The starting design was a 123-residue nanobody modelled against a ribosomal-protein-alanine acetyltransferase from Mogibacterium. It sat with its CDR3 loop reaching between two loops of the target, supported by CDR1, CDR2 and part of the framework.

Target sequence: MLDAVCNEASHVLVRTAEAEDLDAIYALDVATFAIPWSKDALHYDIVENDNSMVLAAEYDGEFAGYADIWTVLDEADLNSIAVSGEFRRRGIGKAVIMSMIRRLEAGGVYTINLEVRASNEPAIWLYKKCGFTECGVRPGYYLDNGEDALIMKRETGDYASE

Starting nanobody: EVQLVESGGGLVKPGGSLRLSCAASGRTLSTYLMAWFRQAPGKEREFVSAINSDGSTYYADSVKGRFTISRDNAKNSLYLQMNSLRAEDTAVYYCAAERYGSGRGTLRGIAYWGQGTLVTVSS

Predicted complex (target, then binder):
Amino acid sequence: MLDAVCNEASHVLVRTAEAEDLDAIYALDVATFAIPWSKDALHYDIVENDNSMVLAAEYDGEFAGYADIWTVLDEADLNSIAVSGEFRRRGIGKAVIMSMIRRLEAGGVYTINLEVRASNEPAIWLYKKCGFTECGVRPGYYLDNGEDALIMKRETGDYASE
Amino acid sequence: EVQLVESGGGLVKPGGSLRLSCAASGRTLSTYLMAWFRQAPGKEREFVSAINSDGSTYYADSVKGRFTISRDNAKNSLYLQMNSLRAEDTAVYYCAAERYGSGRGTLRGIAYWGQGTLVTVSS
């Protein structure tokens, strides 16, 4: 398990999720998304899926967020990221994204992709601050209301050509 | 491994009703989100309706109040009851299912597609 890299001067700890985190992650997922993942799907990604990385975020020792990432070869997809409403505006989202990036790059990933609702300007702005750029649109992508997705991508500078 | 086979398409007059079925095989899909899509000639495939594993249902605005999605987990089957049919409902209708442990009700999460059944609404 990789320890959090910025714990000494920070209220936010980002660590690999474990089976004990499942209930908190599932509860947050249900509270956050229009169509939540099943608990079994989250459990599989936390403990069994060799192609996944699930991160848990804590704020002063309390569960505050998570992210679910899949990798194939040198590419990764950020499938899901959520921060608890109680802990918003404390830099947790950025901390999770930056921890994800450092871990993925250390593992040889050069391209990170995501989809985001076209209407979610705060998330889009945060991803841009973390080095993601817009690269496409998927019309009617979200099946709860038919909203378009903005496709965003981050490539590492020196490593993007590989 | 998962196969989805639609049936129940046909010719029906405006205002009529039709019930589509989708039989799933190869894997029990009771824990999956399942959905209906349709594609009219010359148009993009579009979302019609979805049902999640917990029974929650979702509908495109164009079909709300007229179409009802349901599933029978014992028969591993998905249904679409279509009432008050209109000419613009003419399309090939596709059954679809998410990959287990993927997708959040998005097109990217759909891993399995049927071959489609044609519905024609015409005078």

All structures and effects on binding described here are computed estimates, not measurements. Residues are numbered sequentially along each chain, without an antibody numbering scheme.

In CDR3, Gly105 and Leu107 made backbone hydrogen bonds with target Leu143 and Tyr141, respectively. On either side, binder Arg104 formed a salt bridge with target Asp29, and binder Arg108 with target Asp77 and Glu115. The nanobody's Leu33 and Tyr58 rested against target Ile35, while its framework Phe37 and Phe47 covered target Leu143. This design was the first baseline, and each trial mutated the best nanobody found up to that point.

The first trial, Arg104Tyr, replaced an arginine that, besides its salt bridge, lay against target Phe33 and Trp37 and hydrogen-bonded to Ser80. The mutation was expected to weaken binding. The variant could not be placed reliably on the target, so the cause remained uncertain, although a rigid, neutral ring may have fitted poorly where a flexible cation had been.

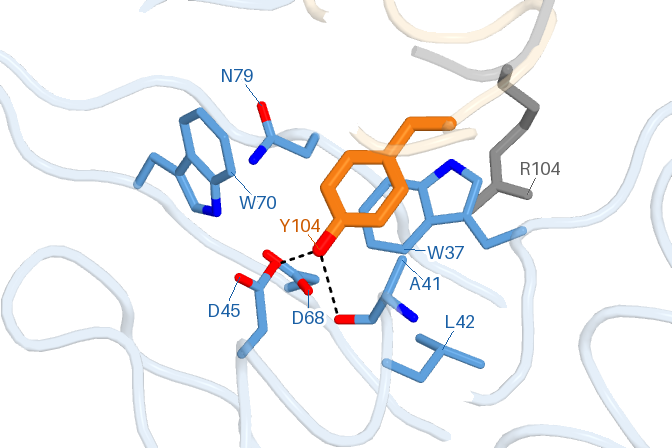
Arg104Tyr, with the old side chain in gray, the new one in orange and target residues, including Trp37, Asp45 and Trp70, in blue. In every panel, a dashed line is a polar contact in that particular model; the text counts only contacts that most of the models share.

Leu107Val came next, shortening a residue that met target Tyr141 through both side chain and backbone. Its predicted effect on binding was unfavorable. No dependable pose emerged; valine, which branches close to the backbone, may have lacked the reach to cover the tyrosine ring.

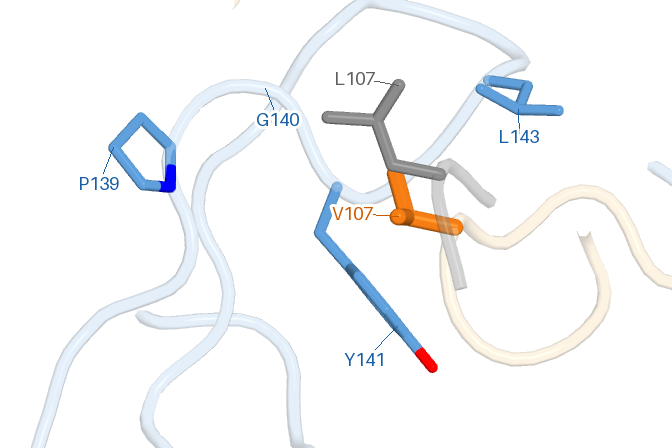
Leu107Val beside target Pro139, Gly140, Tyr141 and Leu143.

Gly105Leu added a side chain where the binder's backbone bonded to target Leu143. According to the model, it probably did not alter affinity, and the baseline stayed. The backbone bond survived, the leucine reached target Ile35, and binder Asp54 gained a hydrogen bond to target Tyr26. However, binder Leu33 and Phe47 lost their respective contacts with target Ile35 and Leu143, so gains and losses may have cancelled.

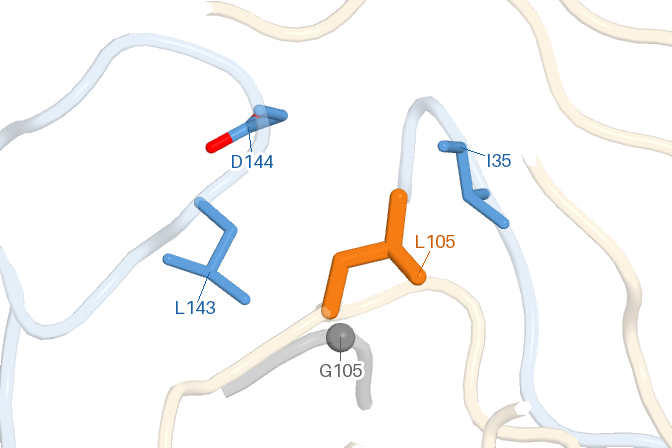
Gly105Leu with target Ile35, Leu143 and Asp144.

Ser102Arg lengthened a CDR3 residue that only grazed target Trp37. With it in place, the target was predicted to be engaged better than by the baseline, and the mutation was kept. The arginine lay along target Trp37, Ala41 and Trp70, formed a salt bridge with Asp45 and made a backbone hydrogen bond to Trp37. Next to it, binder Gly101 gained a backbone bond to target Ser38. A long side chain apparently made use of an aromatic surface that serine could hardly reach.

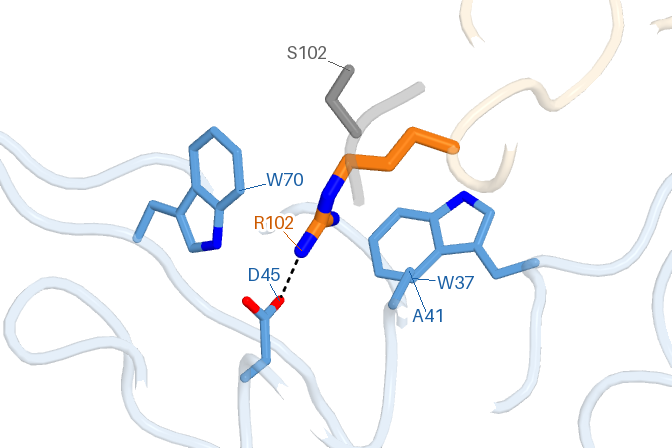
Ser102Arg among target Trp37, Ala41, Asp45 and Trp70.

The fifth trial combined Asn52His, at a CDR2 contact with target Ile35, and Arg104Lys, at the residue that touched target Asp29, Phe33, Ile35, Trp37 and Ser80. With the pair, modelled binding weakened greatly. The complex had no well-defined arrangement. Lysine keeps the charge of arginine but not its flat array of hydrogen-bond donors, and histidine is bulkier than asparagine; either change could have been responsible.

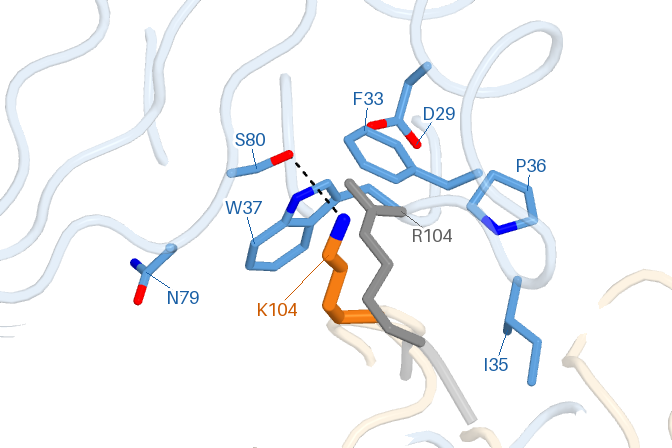
Arg104Lys near target Asp29, Phe33, Trp37 and Ser80.

Gly101Asn and Leu107Ile together altered two residues whose backbones bonded to the target, at Ser38 and Tyr141 respectively. They were expected to weaken binding severely. No trustworthy pose was obtained. Replacing a glycine and moving a branch nearer the main chain both restrict backbone shape, which may have disturbed CDR3, but their effects could not be separated.

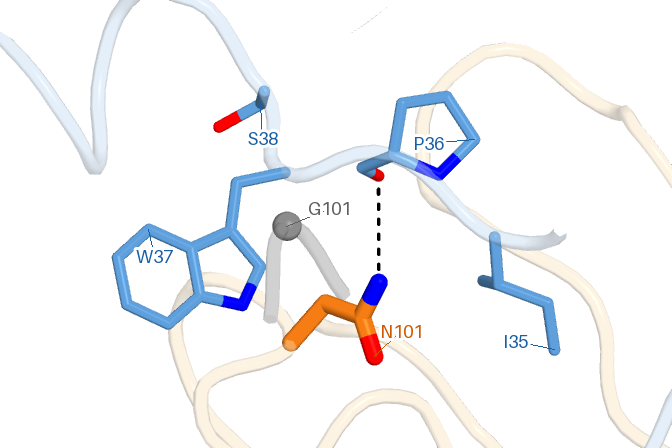
Gly101Asn beside target Ile35, Pro36, Trp37 and Ser38.

Gly105Asn returned to the glycine paired with the backbone of target Leu143. Its computed effect on binding was strongly unfavorable, and the nanobody's placement became uncertain. Size alone was an unlikely cause, since leucine had been tolerated in the starting design. A polar amide may have been ill suited to the hydrophobic surroundings of target Ile35 and Leu143.

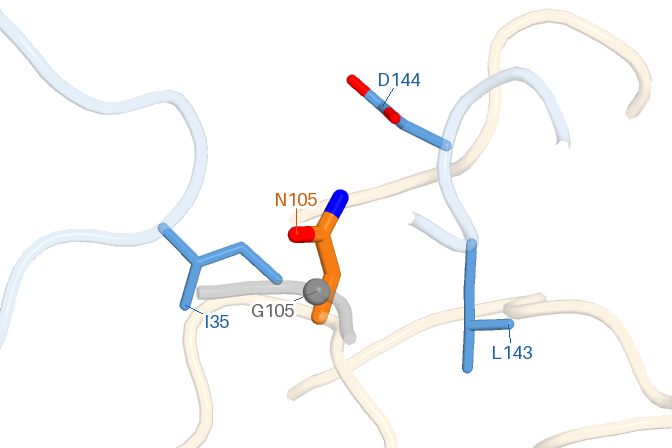
Gly105Asn with target Ile35, Leu143 and Asp144.

Gly105His put an imidazole ring at the same backbone contact. According to the model, it probably lowered affinity sharply. Again there was no reliable structure to inspect, but the result agreed with the idea that a polar group was costly to bury here.

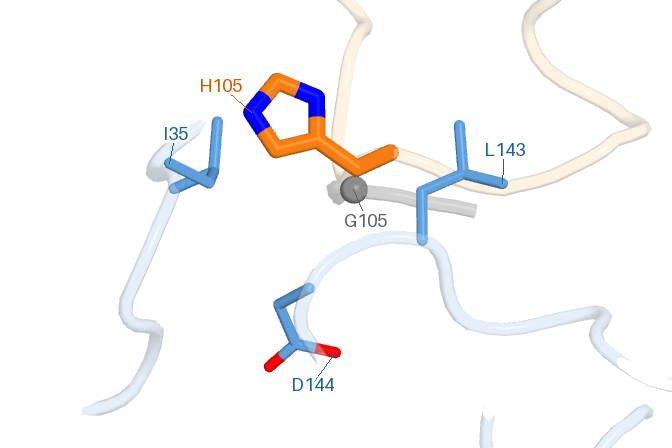
Gly105His with target Ile35, Leu143 and Asp144.

Arg108Trp replaced a residue that, in this baseline, paired with target Glu115 and leaned on Tyr141 while lying near the like charge of target Arg138. With tryptophan in place, predicted engagement of the target was far worse than for the baseline. The model settled on no clear pose. Losing the salt bridge and adding a broad ring presumably outweighed any relief from repulsion.

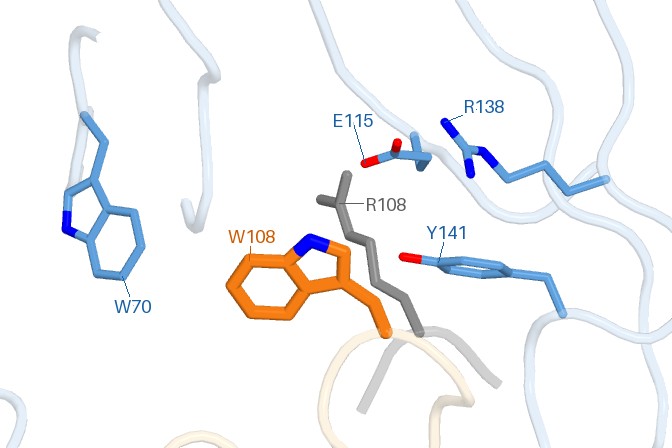
Arg108Trp among target Trp70, Glu115, Arg138 and Tyr141.

The tenth trial joined Arg104Gly, which removed the side chain reaching target Asp29, Phe33, Trp37 and Ser80, with Arg108Lys, which changed the cation facing target Glu115. With both, predicted binding improved, and this design became the baseline. Binder Gly104 only brushed the target, whereas Lys108 bridged target Asp77 and Glu115, hydrogen-bonded to Asn79 and stayed against Tyr141, no longer close to Arg138.

The binder's framework also gained contacts with target Pro139 and Gly140, although binder Arg102 lost its salt bridge, and both it and Gly101 lost their backbone bonds. Lysine may have fitted the acidic patch better, or glycine may have relaxed the loop. Neither mutation was tried alone, but the many contacts of Arg104 were evidently dispensable in this combination.

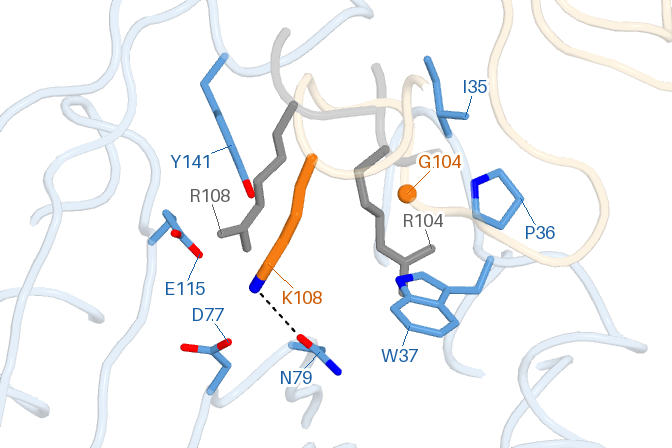
Arg104Gly and Arg108Lys with target Ile35, Trp37, Asp77, Asn79, Glu115 and Tyr141.

Tyr58Phe and Gly101His followed. The tyrosine had rested on target Ile35 and Asp144, while the glycine had scarcely met target Ser38 and Ala41. The pair was expected to improve binding and was carried forward. Binder Phe58 kept both contacts and added target Ala34, and His101 reached Tyr44 on a target helix, though the framework contacts with target Pro139 and Gly140 disappeared. A more hydrophobic ring at 58, new packing at 101, or both could have supplied the gain.

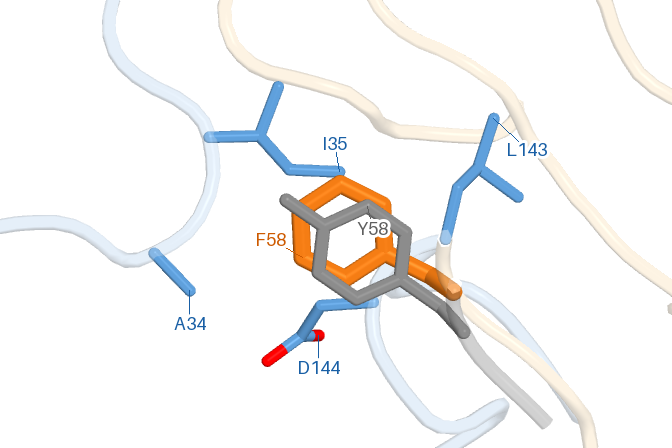
Tyr58Phe beside target Ala34, Ile35, Leu143 and Asp144.

His101Ser and Gly105Leu then shrank the residue touching target Tyr44 and enlarged the one bonded to target Leu143. Their joint effect on predicted binding was strongly unfavorable. The pose shifted: binder Ser101 made a backbone hydrogen bond to target Trp37 in place of the Tyr44 contact, and Leu105 again met target Ile35 while binder Leu33 and Phe47 lost packing. Leucine had been neutral earlier, which cast suspicion on the loss of histidine, but it might also have fitted the remodelled loop less well.

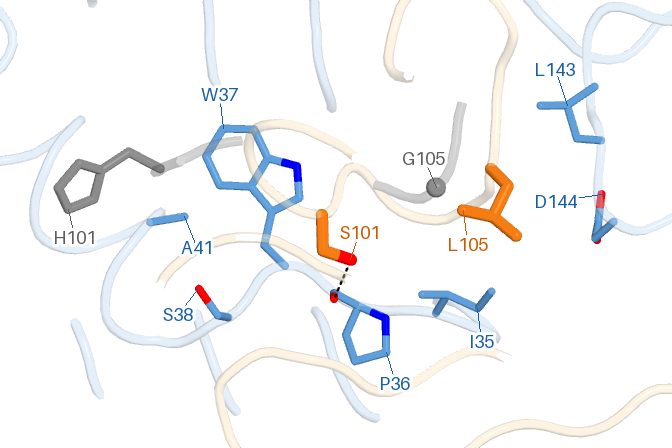
Gly105Leu and His101Ser with target Ile35, Trp37, Ser38 and Leu143.

Lys108Trp exchanged the lysine that bridged target Asp77 and Glu115 and lay against Tyr141. According to the model, affinity probably fell a long way, and no credible pose was found. Tryptophan had now fared badly in place of both arginine and lysine, suggesting that this acidic patch called for a slender, positively charged partner.

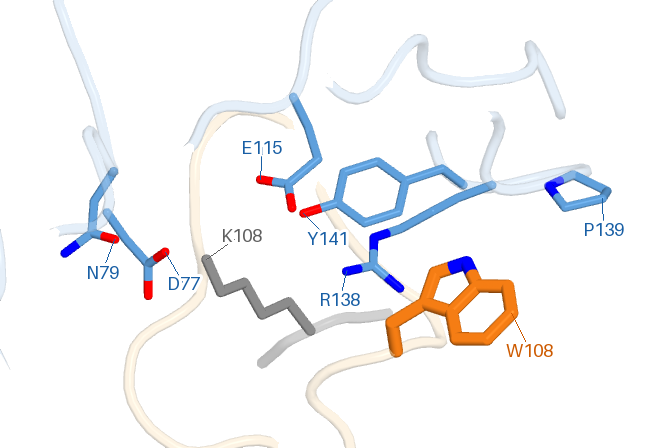
Lys108Trp among target Asp77, Asn79, Glu115 and Tyr141.

His101Gly and Arg102Ser restored two starting residues, at positions then touching target Tyr44 and Trp37 respectively. With these in place, the modelled nanobody engaged the target far worse than the baseline did. Both small residues merely skimmed the surface around target Trp37. The lost packing against aromatic side chains was the likely cause, though the share of each position was unknown.

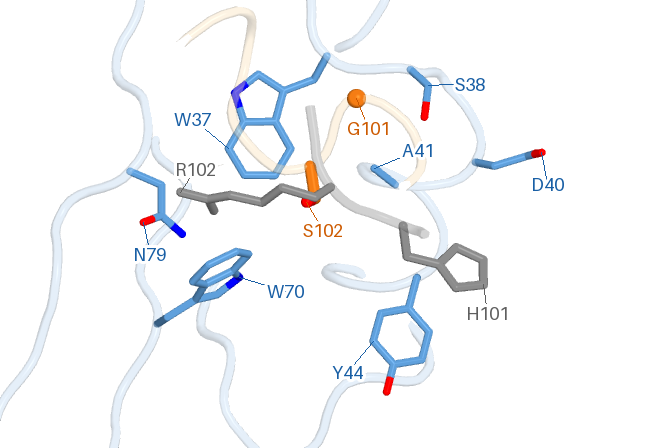
Arg102Ser and His101Gly near target Trp37, Ala41, Tyr44 and Trp70.

Leu33Asp introduced a carboxylate at the CDR1 residue resting on target Ile35. With it, computed binding weakened greatly, and the binder could no longer be positioned with confidence. An isoleucine offers a charged group nothing in return for the water it must shed, so this contact probably depended on a nonpolar side chain.

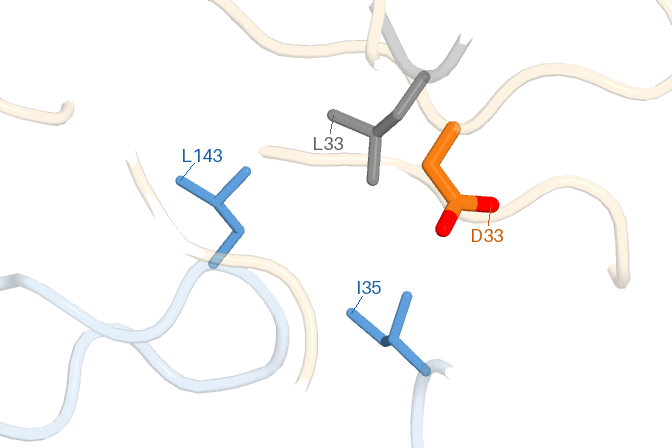
Leu33Asp beside target Ile35 and Leu143.

Phe58Leu and Leu107Phe removed a ring that touched target Ala34, Ile35 and Asp144 and added one at the residue paired with target Tyr141. The exchange was expected to weaken binding. In a shifted pose, binder Leu58 traded target Ala34 for Leu143, and binder Phe107 lay on Leu143 with no hold on Tyr141. The backbone bonds from binder positions 105 and 107 were both lost, and new contacts with target Pro36, Trp37 and Asp40 apparently did not compensate.

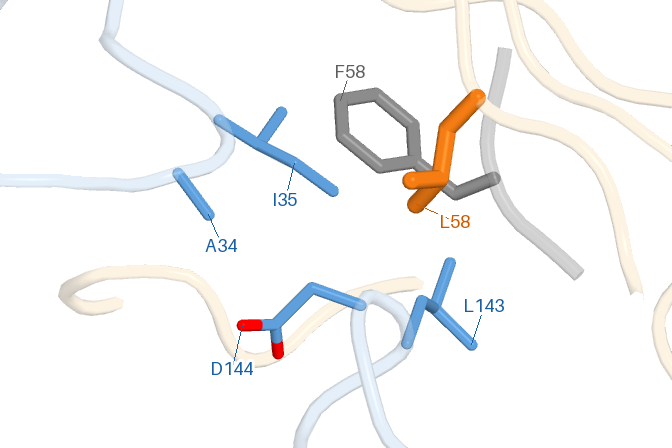
Phe58Leu with target Ala34, Ile35, Leu143 and Asp144.

Phe58Lys and His101Met replaced the rings lying against target Ile35 and Tyr44, respectively. Their predicted effect on binding was strongly unfavorable. Without a dependable pose, the explanation was tentative: a charge beside the isoleucine, the loss of a ring beside the tyrosine, or both may have been costly.

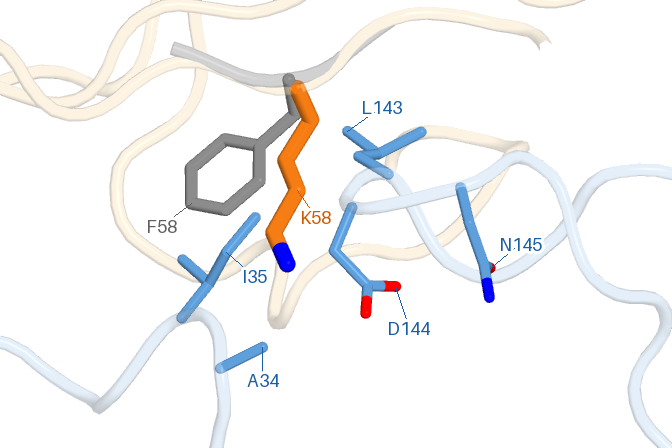
Phe58Lys, laid onto the earlier design's pose, with target Ala34, Ile35, Leu143, Asp144 and Asn145.

Tyr32Gln changed a CDR1 residue that had no persistent contact with the target. According to the model, it probably raised affinity, and it was kept. The glutamine made no lasting contact either, so the contacts did not explain the gain.

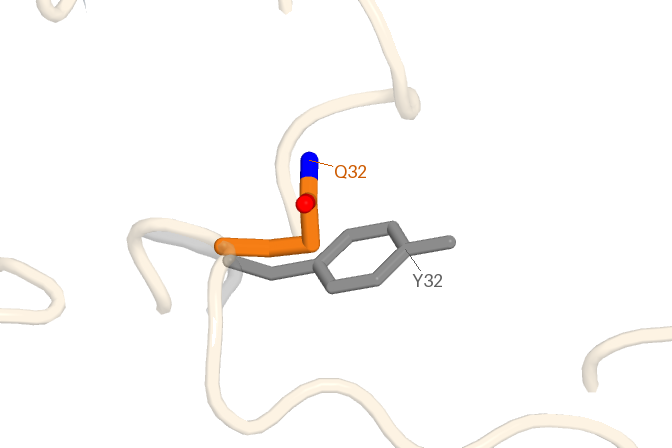
Tyr32Gln, with no target residue near enough to be drawn.

That variant was the best design overall, with a confidently modelled interface and predicted binding far better than at the start. It carried Tyr32Gln, Tyr58Phe, Gly101His, Ser102Arg, Arg104Gly and Arg108Lys.

Final nanobody: EVQLVESGGGLVKPGGSLRLSCAASGRTLSTQLMAWFRQAPGKEREFVSAINSDGSTFYADSVKGRFTISRDNAKNSLYLQMNSLRAEDTAVYYCAAERYHRGGGTLKGIAYWGQGTLVTVSS

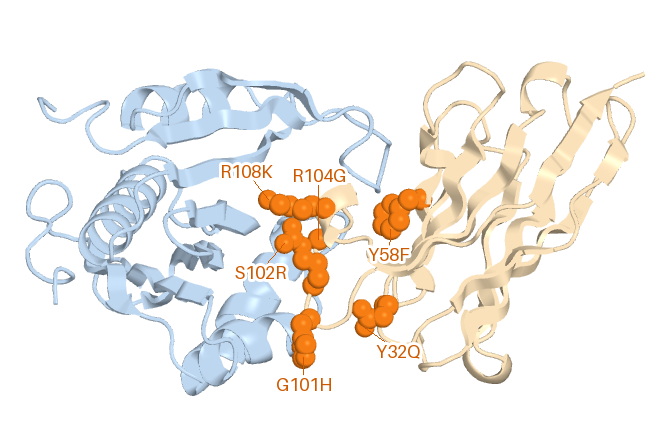
The whole final complex, with the target in pale blue, the binder in pale orange and side chains that differ from the start as orange spheres.

Taken together, the predictions favored a binder whose residues 105 to 107 ran along the target loop from Tyr141 to Leu143, held by backbone hydrogen bonds, with glycine at 105 and leucine at 107. Binder Phe37, Phe47 and Ile110 added hydrophobic cover for target Leu143, while a nonpolar Leu33 and an aromatic Phe58 covered target Ile35. Position 108 called for a flexible cation facing target Asp77 and Glu115, and the preferred combination was lysine there with glycine at 104. Histidine at 101 and arginine at 102 supplied the reach to meet target Tyr44, Trp37 and Trp70. Glutamine was favored over tyrosine at binder position 32 for no visible reason.

The changes to avoid in the binder, by the same predictions, were an acid at 33, polar side chains at 105, valine at 107 and large aromatic rings at 104 or 108. Shrinking 101 and 102 together was also disfavored, as were the paired mutations that took away the ring at 58 or the leucine at 107.